Nanobody design against an IS110 family transposase

The target, an IS110 family transposase from Rhodobacterales (possibly a single domain of it): MQVTTIGVDLAKNVFQVHGITASEEVVFNKPLRRAQFLPFFAKLDPCLIGMESCSSAHHWARELTALGHEVRLIPPMYVKPYVKRGKSDAIDAEAICEAVTRPTMRFVATKTVEQQSLLSLHRARDLLVLQRTQLINNLRGLVAEFGI

The starting nanobody: EVQLVESGGGLVQPGGSLRLSCAASGFTYSNVPDAWFRQAPGKEREGVSGIFSSSGRTYYADSVKGRFTISSDNAKNTVYLQMNSLRPEDTAVYYCARSVYFGRDILPPSNYQYWGKGTLVTVSS

Predicted structure:
Amino acid sequence: MQVTTIGVDLAKNVFQVHGITASEEVVFNKPLRRAQFLPFFAKLDPCLIGMESCSSAHHWARELTALGHEVRLIPPMYVKPYVKRGKSDAIDAEAICEAVTRPTMRFVATKTVEQQSLLSLHRARDLLVLQRTQLINNLRGLVAEFGI
Amino acid sequence: EVQLVESGGGLVQPGGSLRLSCAASGFTYSNVPDAWFRQAPGKEREGVSGIFSSSGRTYYADSVKGRFTISSDNAKNTVYLQMNSLRPEDTAVYYCARSVYFGRDILPPSNYQYWGKGTLVTVSS
Repeated sequence: MQVTTIGVDLAKNVFQVHGITASEEVVFNKPLRRAQFLPFFAKLDPCLIGMESCSSAHHWARELTALGHEVRLIPPMYVKPYVKRGKSDAIDAEAICEAVTRPTMRFVATKTVEQQSLLSLHRARDLLVLQRTQLINNLRGLVAEFGI
Repeated sequence: EVQLVESGGGLVQPGGSLRLSCAASGFTYSNVPDAWFRQAPGKEREGVSGIFSSSGRTYYADSVKGRFTISSDNAKNTVYLQMNSLRPEDTAVYYCARSVYFGRDILPPSNYQYWGKGTLVTVSS
């Protein structure tokens, strides 16, 4: 069976994949370890891939796009109506797969590495400023103990 | 800032060809559609063709399918519309557009947030 659409639930260490054919027959719903994620997709013909637009999704969207897949990021609030009863990675991956195929679904842009790097640089700068302030205060305390 | 600039419009005889270009700058997103729209006098703006430059997947309005070809050059951050076998009905102002929040159907103009100023194409003898 030829998989054409995959819903991906991005968890911390385990990614769940739910794959369907053009006729919407389920081919797999299984977990992948982080290290096996990209190798798994590298072996597949180009697919439509849905993922929720969480912060880590942008990295994976870029990697999957580089492998030739069509990636669509879905705001989590638009996935919720497709979640069936229960809470599991398998249910979430199935819901994402359903959502990505819906005619009324809305998708958001993937951030570039440049945009992600700029945000990371701002966060790093903020942390360094805080650390510098803490260091200066510690030094002032030590110097004050010596009457300087 | 984000900018889209069209070029390549002009006057051409029926059956002729033109190539439109859309140069983009200031964008920090990927996996987004780019599209060409047109608006003839007294008509609503309509989708002509769309492309996802990341995958190369293309979309065409029925009225231009087989005559128009959309393409992209990612190195130049430019999208092209090759228009062949032009007809008087193709006379319009042509706009390029880019989306960062879009639906499944990428030809409706409501799916686009960034627009060029347009380039006039006139097909007349």

The site centres on a target loop running from R102 to T112, flanked by strand residues E70 to R72 and helical residues including T65 and Q115. The nanobody's CDR1 (around 28 to 32) and CDR3 (around 100 to 111) hydrogen-bond to the loop's backbone, while CDR2 (around 52 to 57) meets the strand. Numbering is sequential along each chain rather than by an antibody scheme, and from here residues belong to the nanobody unless marked as the target's. All structures and outcomes here are model predictions, and none comes from an experiment.

The first variant carries S54T and V100N, and predicted affinity decreases sharply. In the starting design S54 grazes target T65, while V100 rests against target A109 and shares a backbone hydrogen bond with it. The variant has no reliable modelled pose, so contacts cannot explain the drop, and the starting design is kept.

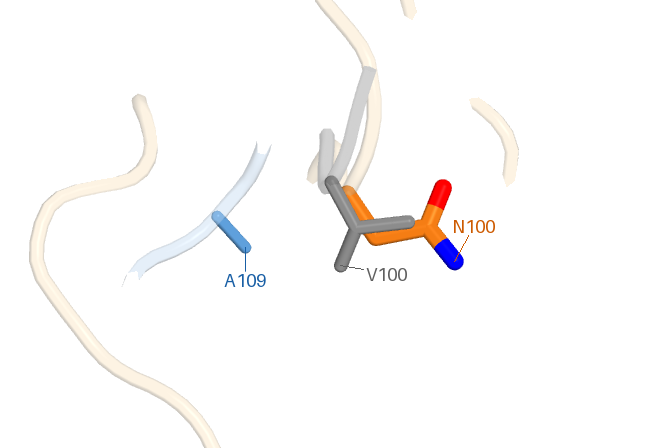
V100N beside target A109, with the old side chain gray, the new one orange and target residues blue. These views use one predicted model apiece and draw its polar contacts as dashes; some don't hold up in repeat predictions, and the text doesn't count them.

With S54T and R104H, predicted affinity increases. T54 now sits against target T65, plausibly through its extra methyl group. R104 hydrogen-bonds to the backbone of target V100 and T101, whereas the compact H104 bonds to that of target V100 and R102. It stays against target P103 and F107 but leaves target T101. The nanobody's own V100 stops packing against target A109. Either mutation could supply the gain, and both carry forward in the best design so far.

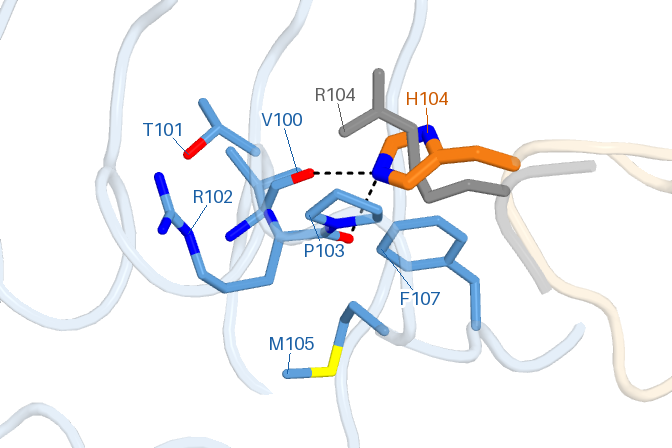
R104H among target V100, T101, R102, P103 and F107.

Predicted affinity decreases steeply with Y29S and F52Y, and the model cannot place the nanobody convincingly. Serine removes the ring that lies on target A109, and tyrosine adds a hydroxyl to the ring against target R72. Either might be responsible.

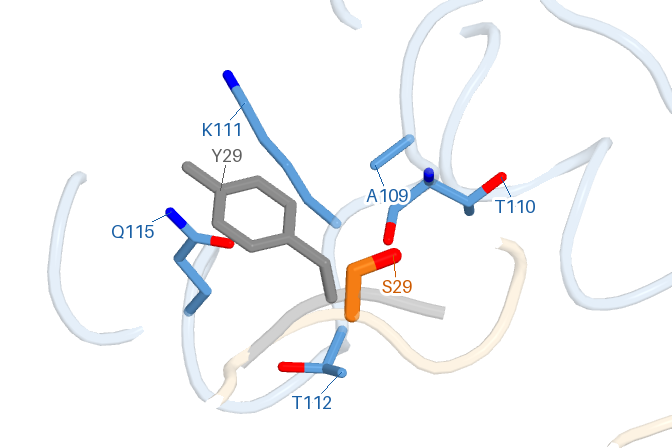
Y29S overlaid on the earlier pose, near target A109 and Q115.

T28A with F102Y decreases predicted affinity. A28 keeps its backbone bonds to target T112 and its contact with target Q115, and Y102 retains the contacts with target R72 and F107. The changes lie elsewhere: V100 regains target A109, but V32 loses it, and N31 loses its hydrogen bond to target T110. A slightly unseated CDR1 may be the cost.

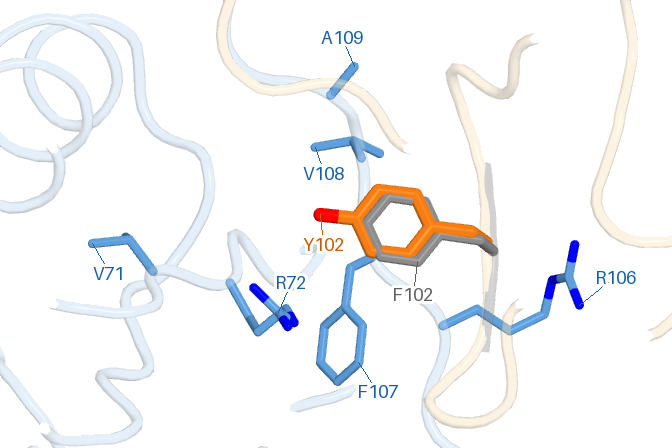
F102Y with target R72 and F107.

For N31T and S55G, the decrease in predicted affinity is large. The shorter T31 only brushes target T110, where N31 makes a hydrogen bond, and glycine lacks the hydroxyl that S55 offers target E70. V32 also comes away from target A109. Both polar contacts probably help, although the pair cannot be separated.

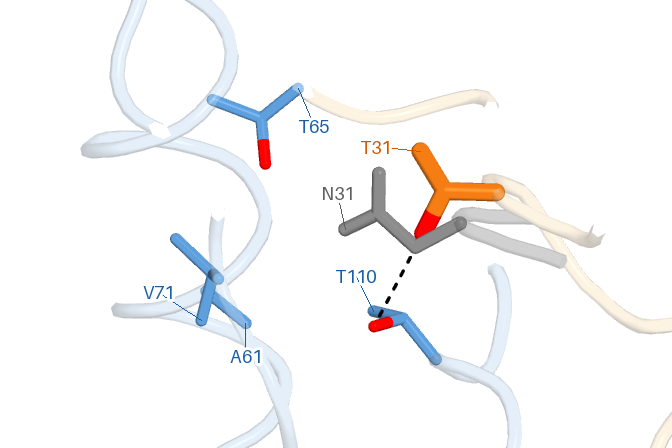
N31T near target T65, V71 and T110.

Y29V and F102L together decrease predicted affinity greatly, leaving no dependable pose. Both replace aromatic rings with smaller aliphatic groups, one at target A109 and the other at target R72 and F107. Hydrophobicity alone may be insufficient at one or both.

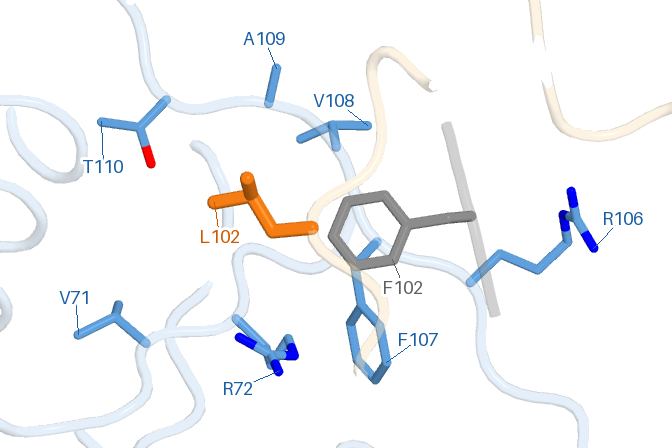
F102L overlaid on the earlier pose, near target R72 and F107.

The next variant combines F102N with G103R, and predicted affinity decreases markedly. Its placement is uncertain. Asparagine gives up the broad face that F102 presents to target R72 and F107. Arginine adds bulk and positive charge where G103 skims target M105, R106 and F107, so crowding or repulsion is possible.

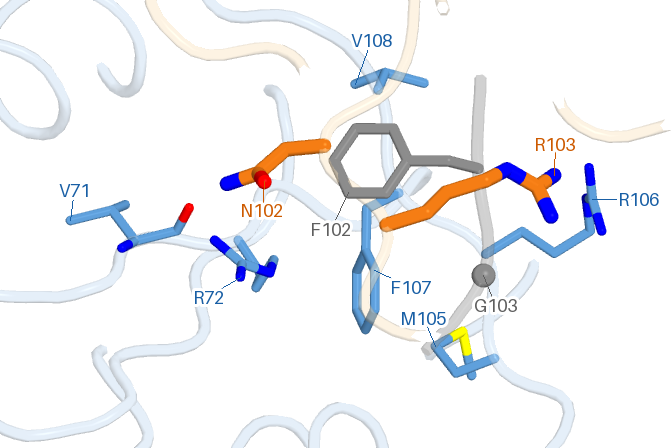
F102N and G103R overlaid on the earlier pose, near target R72, R106 and F107.

Under Y29I and S30T, predicted affinity decreases. T30 preserves the backbone hydrogen bond to target T110, but I29 makes only glancing contact with target A109, and T28 loses part of its hydrogen bonding to target T112. The branched isoleucine seems a poor substitute for the flat ring, though S30T may contribute.

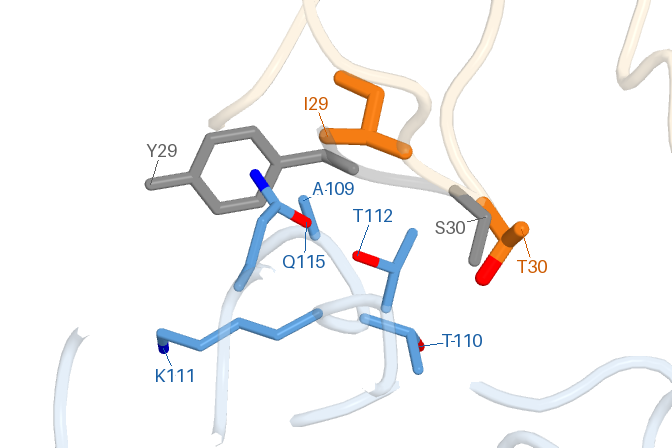
Y29I and S30T overlaid with target A109, T110, T112 and Q115.

Y101M plus G103L brings a large decrease in predicted affinity and no settled pose. Y101 lies along target R106, F107 and V108, with its backbone bonded to target R106. Flexible methionine may cover that surface less well, and leucine may not fit where glycine does.

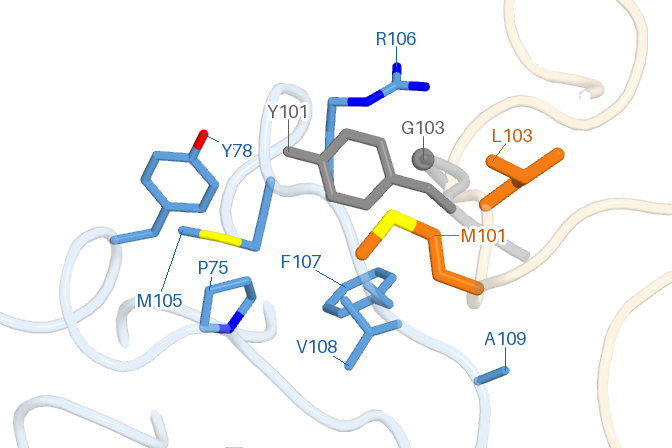
Y101M and G103L overlaid on the earlier pose, near target R106, F107 and V108.

When F52Y is paired with Y101W, predicted affinity decreases strongly. Both positions remain aromatic, yet the model finds no trustworthy arrangement. The added hydroxyl near target R72 or the larger ring near target R106 could be at fault, so exact shape may matter.

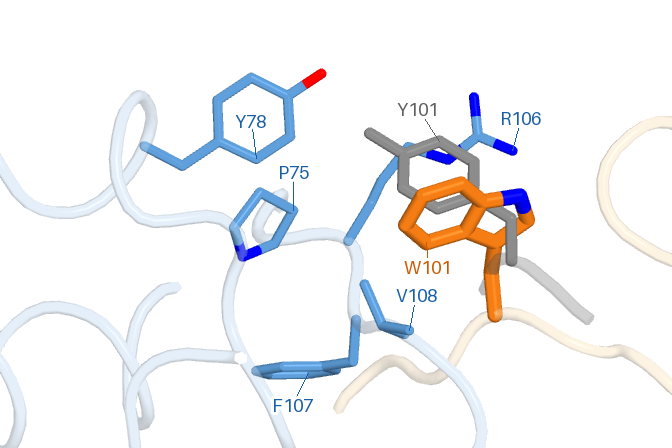
Y101W near target Y78, R106 and V108.

S30N with G103V also decreases predicted affinity by a wide margin, and the pose is unresolved. S30 binds target T110 through its backbone, which asparagine could in principle do too. Branched valine restricts backbone angles far more than glycine and might distort CDR3.

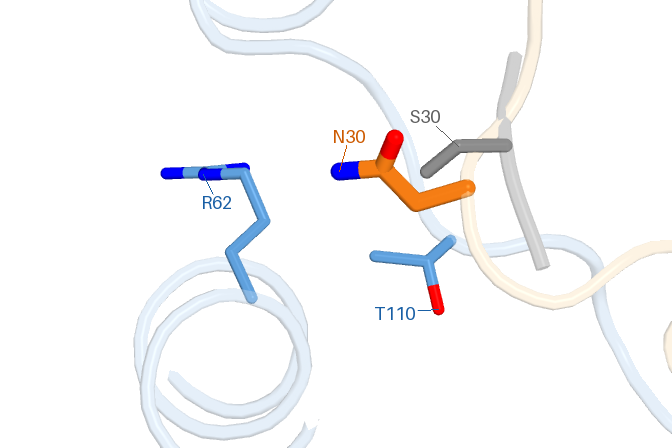
S30N near target R62 and T110.

A variant with G103Y and S110A shows a steep decrease in predicted affinity, without a credible pose. S110 has only marginal contact with target R106, so the large ring at 103 is the likelier cause, though this is not tested separately.

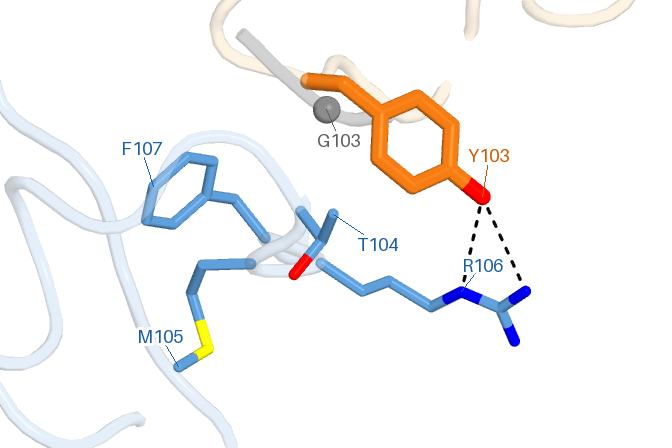
G103Y beside target M105, R106 and F107.

Predicted affinity decreases heavily for T28N and F102I, and the complex cannot be modelled with confidence. Asparagine makes the contact with target Q115 more polar. Isoleucine removes the ring at target R72 and F107, along with any chance of aromatic or cation–π interaction there.

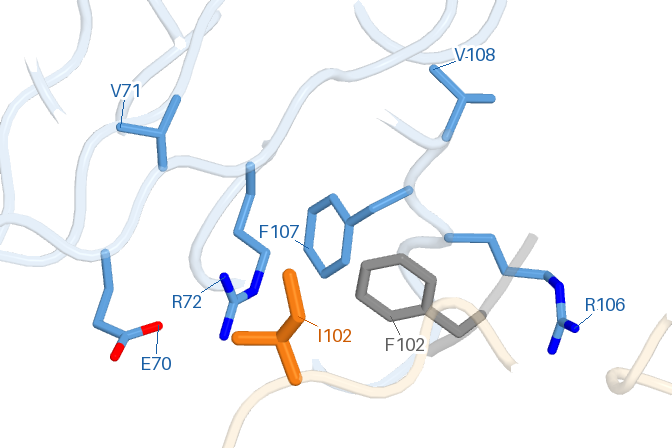
F102I overlaid on the earlier pose, near target R72 and F107.

Y29N and Y101R produce a large decrease in predicted affinity, again with no clear placement. Rings disappear from both target A109 and the stretch from target R106 to V108. R101 would also bring positive charge close to target R106.

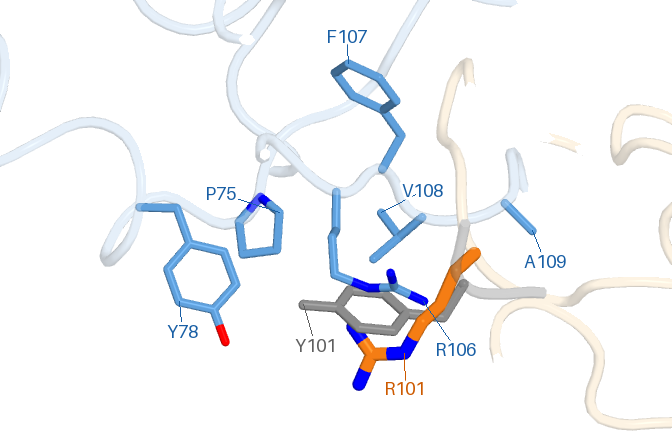
Y101R overlaid on the earlier pose, near target Y78, R106 and V108.

With Y29K and N111V, predicted affinity decreases drastically and the pose is indeterminate. Lysine puts a flexible, charged chain by the small nonpolar target A109, and valine cannot make the side-chain hydrogen bond that asparagine can offer target R106. Either could matter.

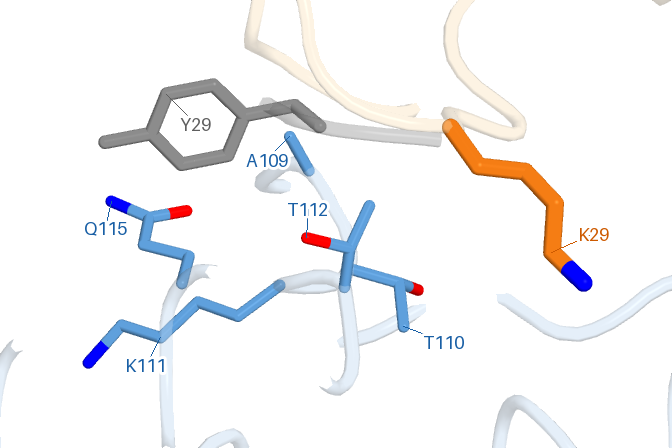
Y29K overlaid on the earlier pose, near target A109, K111 and Q115.

Combining N31A and G103W decreases predicted affinity severely, and no convincing pose emerges. Alanine lacks the amide that reaches target T110, while tryptophan places the largest side chain where glycine has none, beside target M105 to F107.

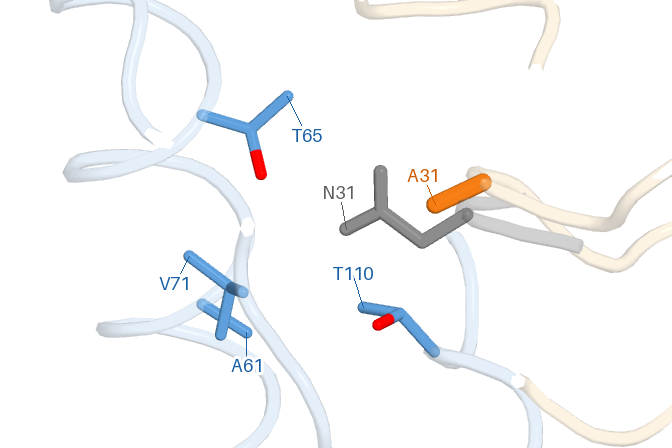
N31A overlaid on the earlier pose, near target T65, V71 and T110.

For T28P and V100N, predicted affinity increases. P28 keeps the backbone-to-backbone bond with target T112 and the contact with target Q115, though it loses the other bond to T112. N100 gives up the backbone bond to target A109 and only skims the loop. These contacts do not explain the gain; proline may stiffen CDR1 in a useful shape, but neither mutation is isolated. S54T and V100N, unsuccessful in the first variant, now coexist, so their effect appears to depend on context. This becomes the best design so far.

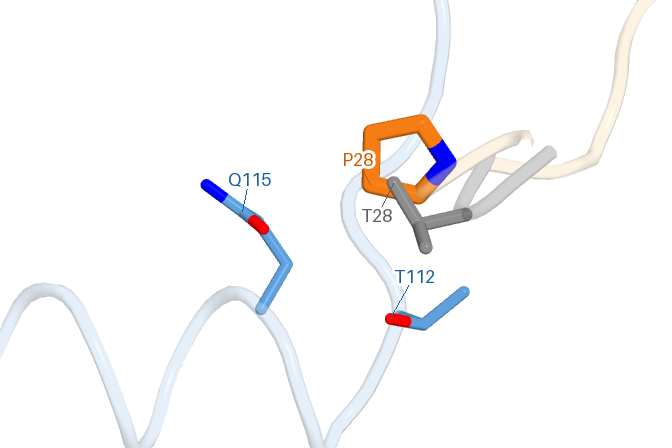
T28P with target T112 and Q115.

P28N with N111D decreases predicted affinity sharply. D111 forms a salt bridge with target R106 in place of the hydrogen bond, but N28 has no lasting contact with the target, and the nanobody shifts. In CDR3, Y101 gains target P75 and Y78, and F102 gains target V108. In CDR1, Y29 leaves target A109, and hydrogen bonds are lost from S30 to target T110 and from N31 to the backbone of target V71. The CDR3 gains apparently cannot offset releasing CDR1.

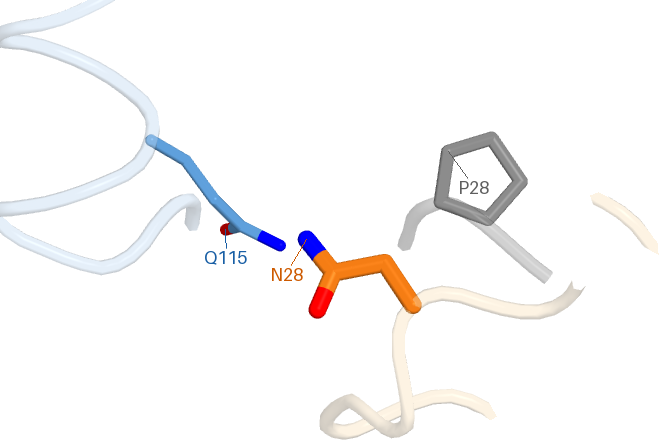
P28N near target Q115, with the old binder overlaid on the new pose.

The best design overall carries T28P, S54T, V100N and R104H. Its predicted affinity is far higher than the starting design's, and its modelled interface is moderately confident.

Final sequence: EVQLVESGGGLVQPGGSLRLSCAASGFPYSNVPDAWFRQAPGKEREGVSGIFSTSGRTYYADSVKGRFTISSDNAKNTVYLQMNSLRPEDTAVYYCARSNYFGHDILPPSNYQYWGKGTLVTVSS

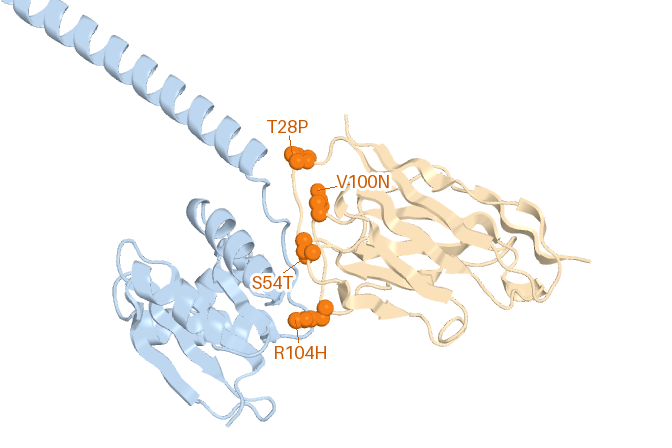
The final complex, with the target pale blue, the nanobody pale orange and side chains that differ from the start as orange spheres.

The predictions favor a nanobody that holds the target loop with both CDR1 and CDR3. In CDR1, that means backbone bonds from P28 and S30 to target T112 and T110, the Y29 ring and V32 against target A109, and the N31 amide reaching target V71 and T110. In CDR3, they favor aromatic Y101 and F102 over target R106 to V108 and R72, glycine at 103, compact H104 by target P103 and F107, and a hydrogen-bonding N111 at target R106. CDR2 contributes F52 against target R72 and small hydroxyl residues, T54 and S55, at target T65 and E70.

The predictions argue against replacing the rings at 29, 52, 101 or 102, even with the other aromatics tried, adding a side chain at 103, placing asparagine at 28, or trading CDR1 contacts for a salt bridge elsewhere. Since mutations always come in pairs here, each positional preference remains an inference.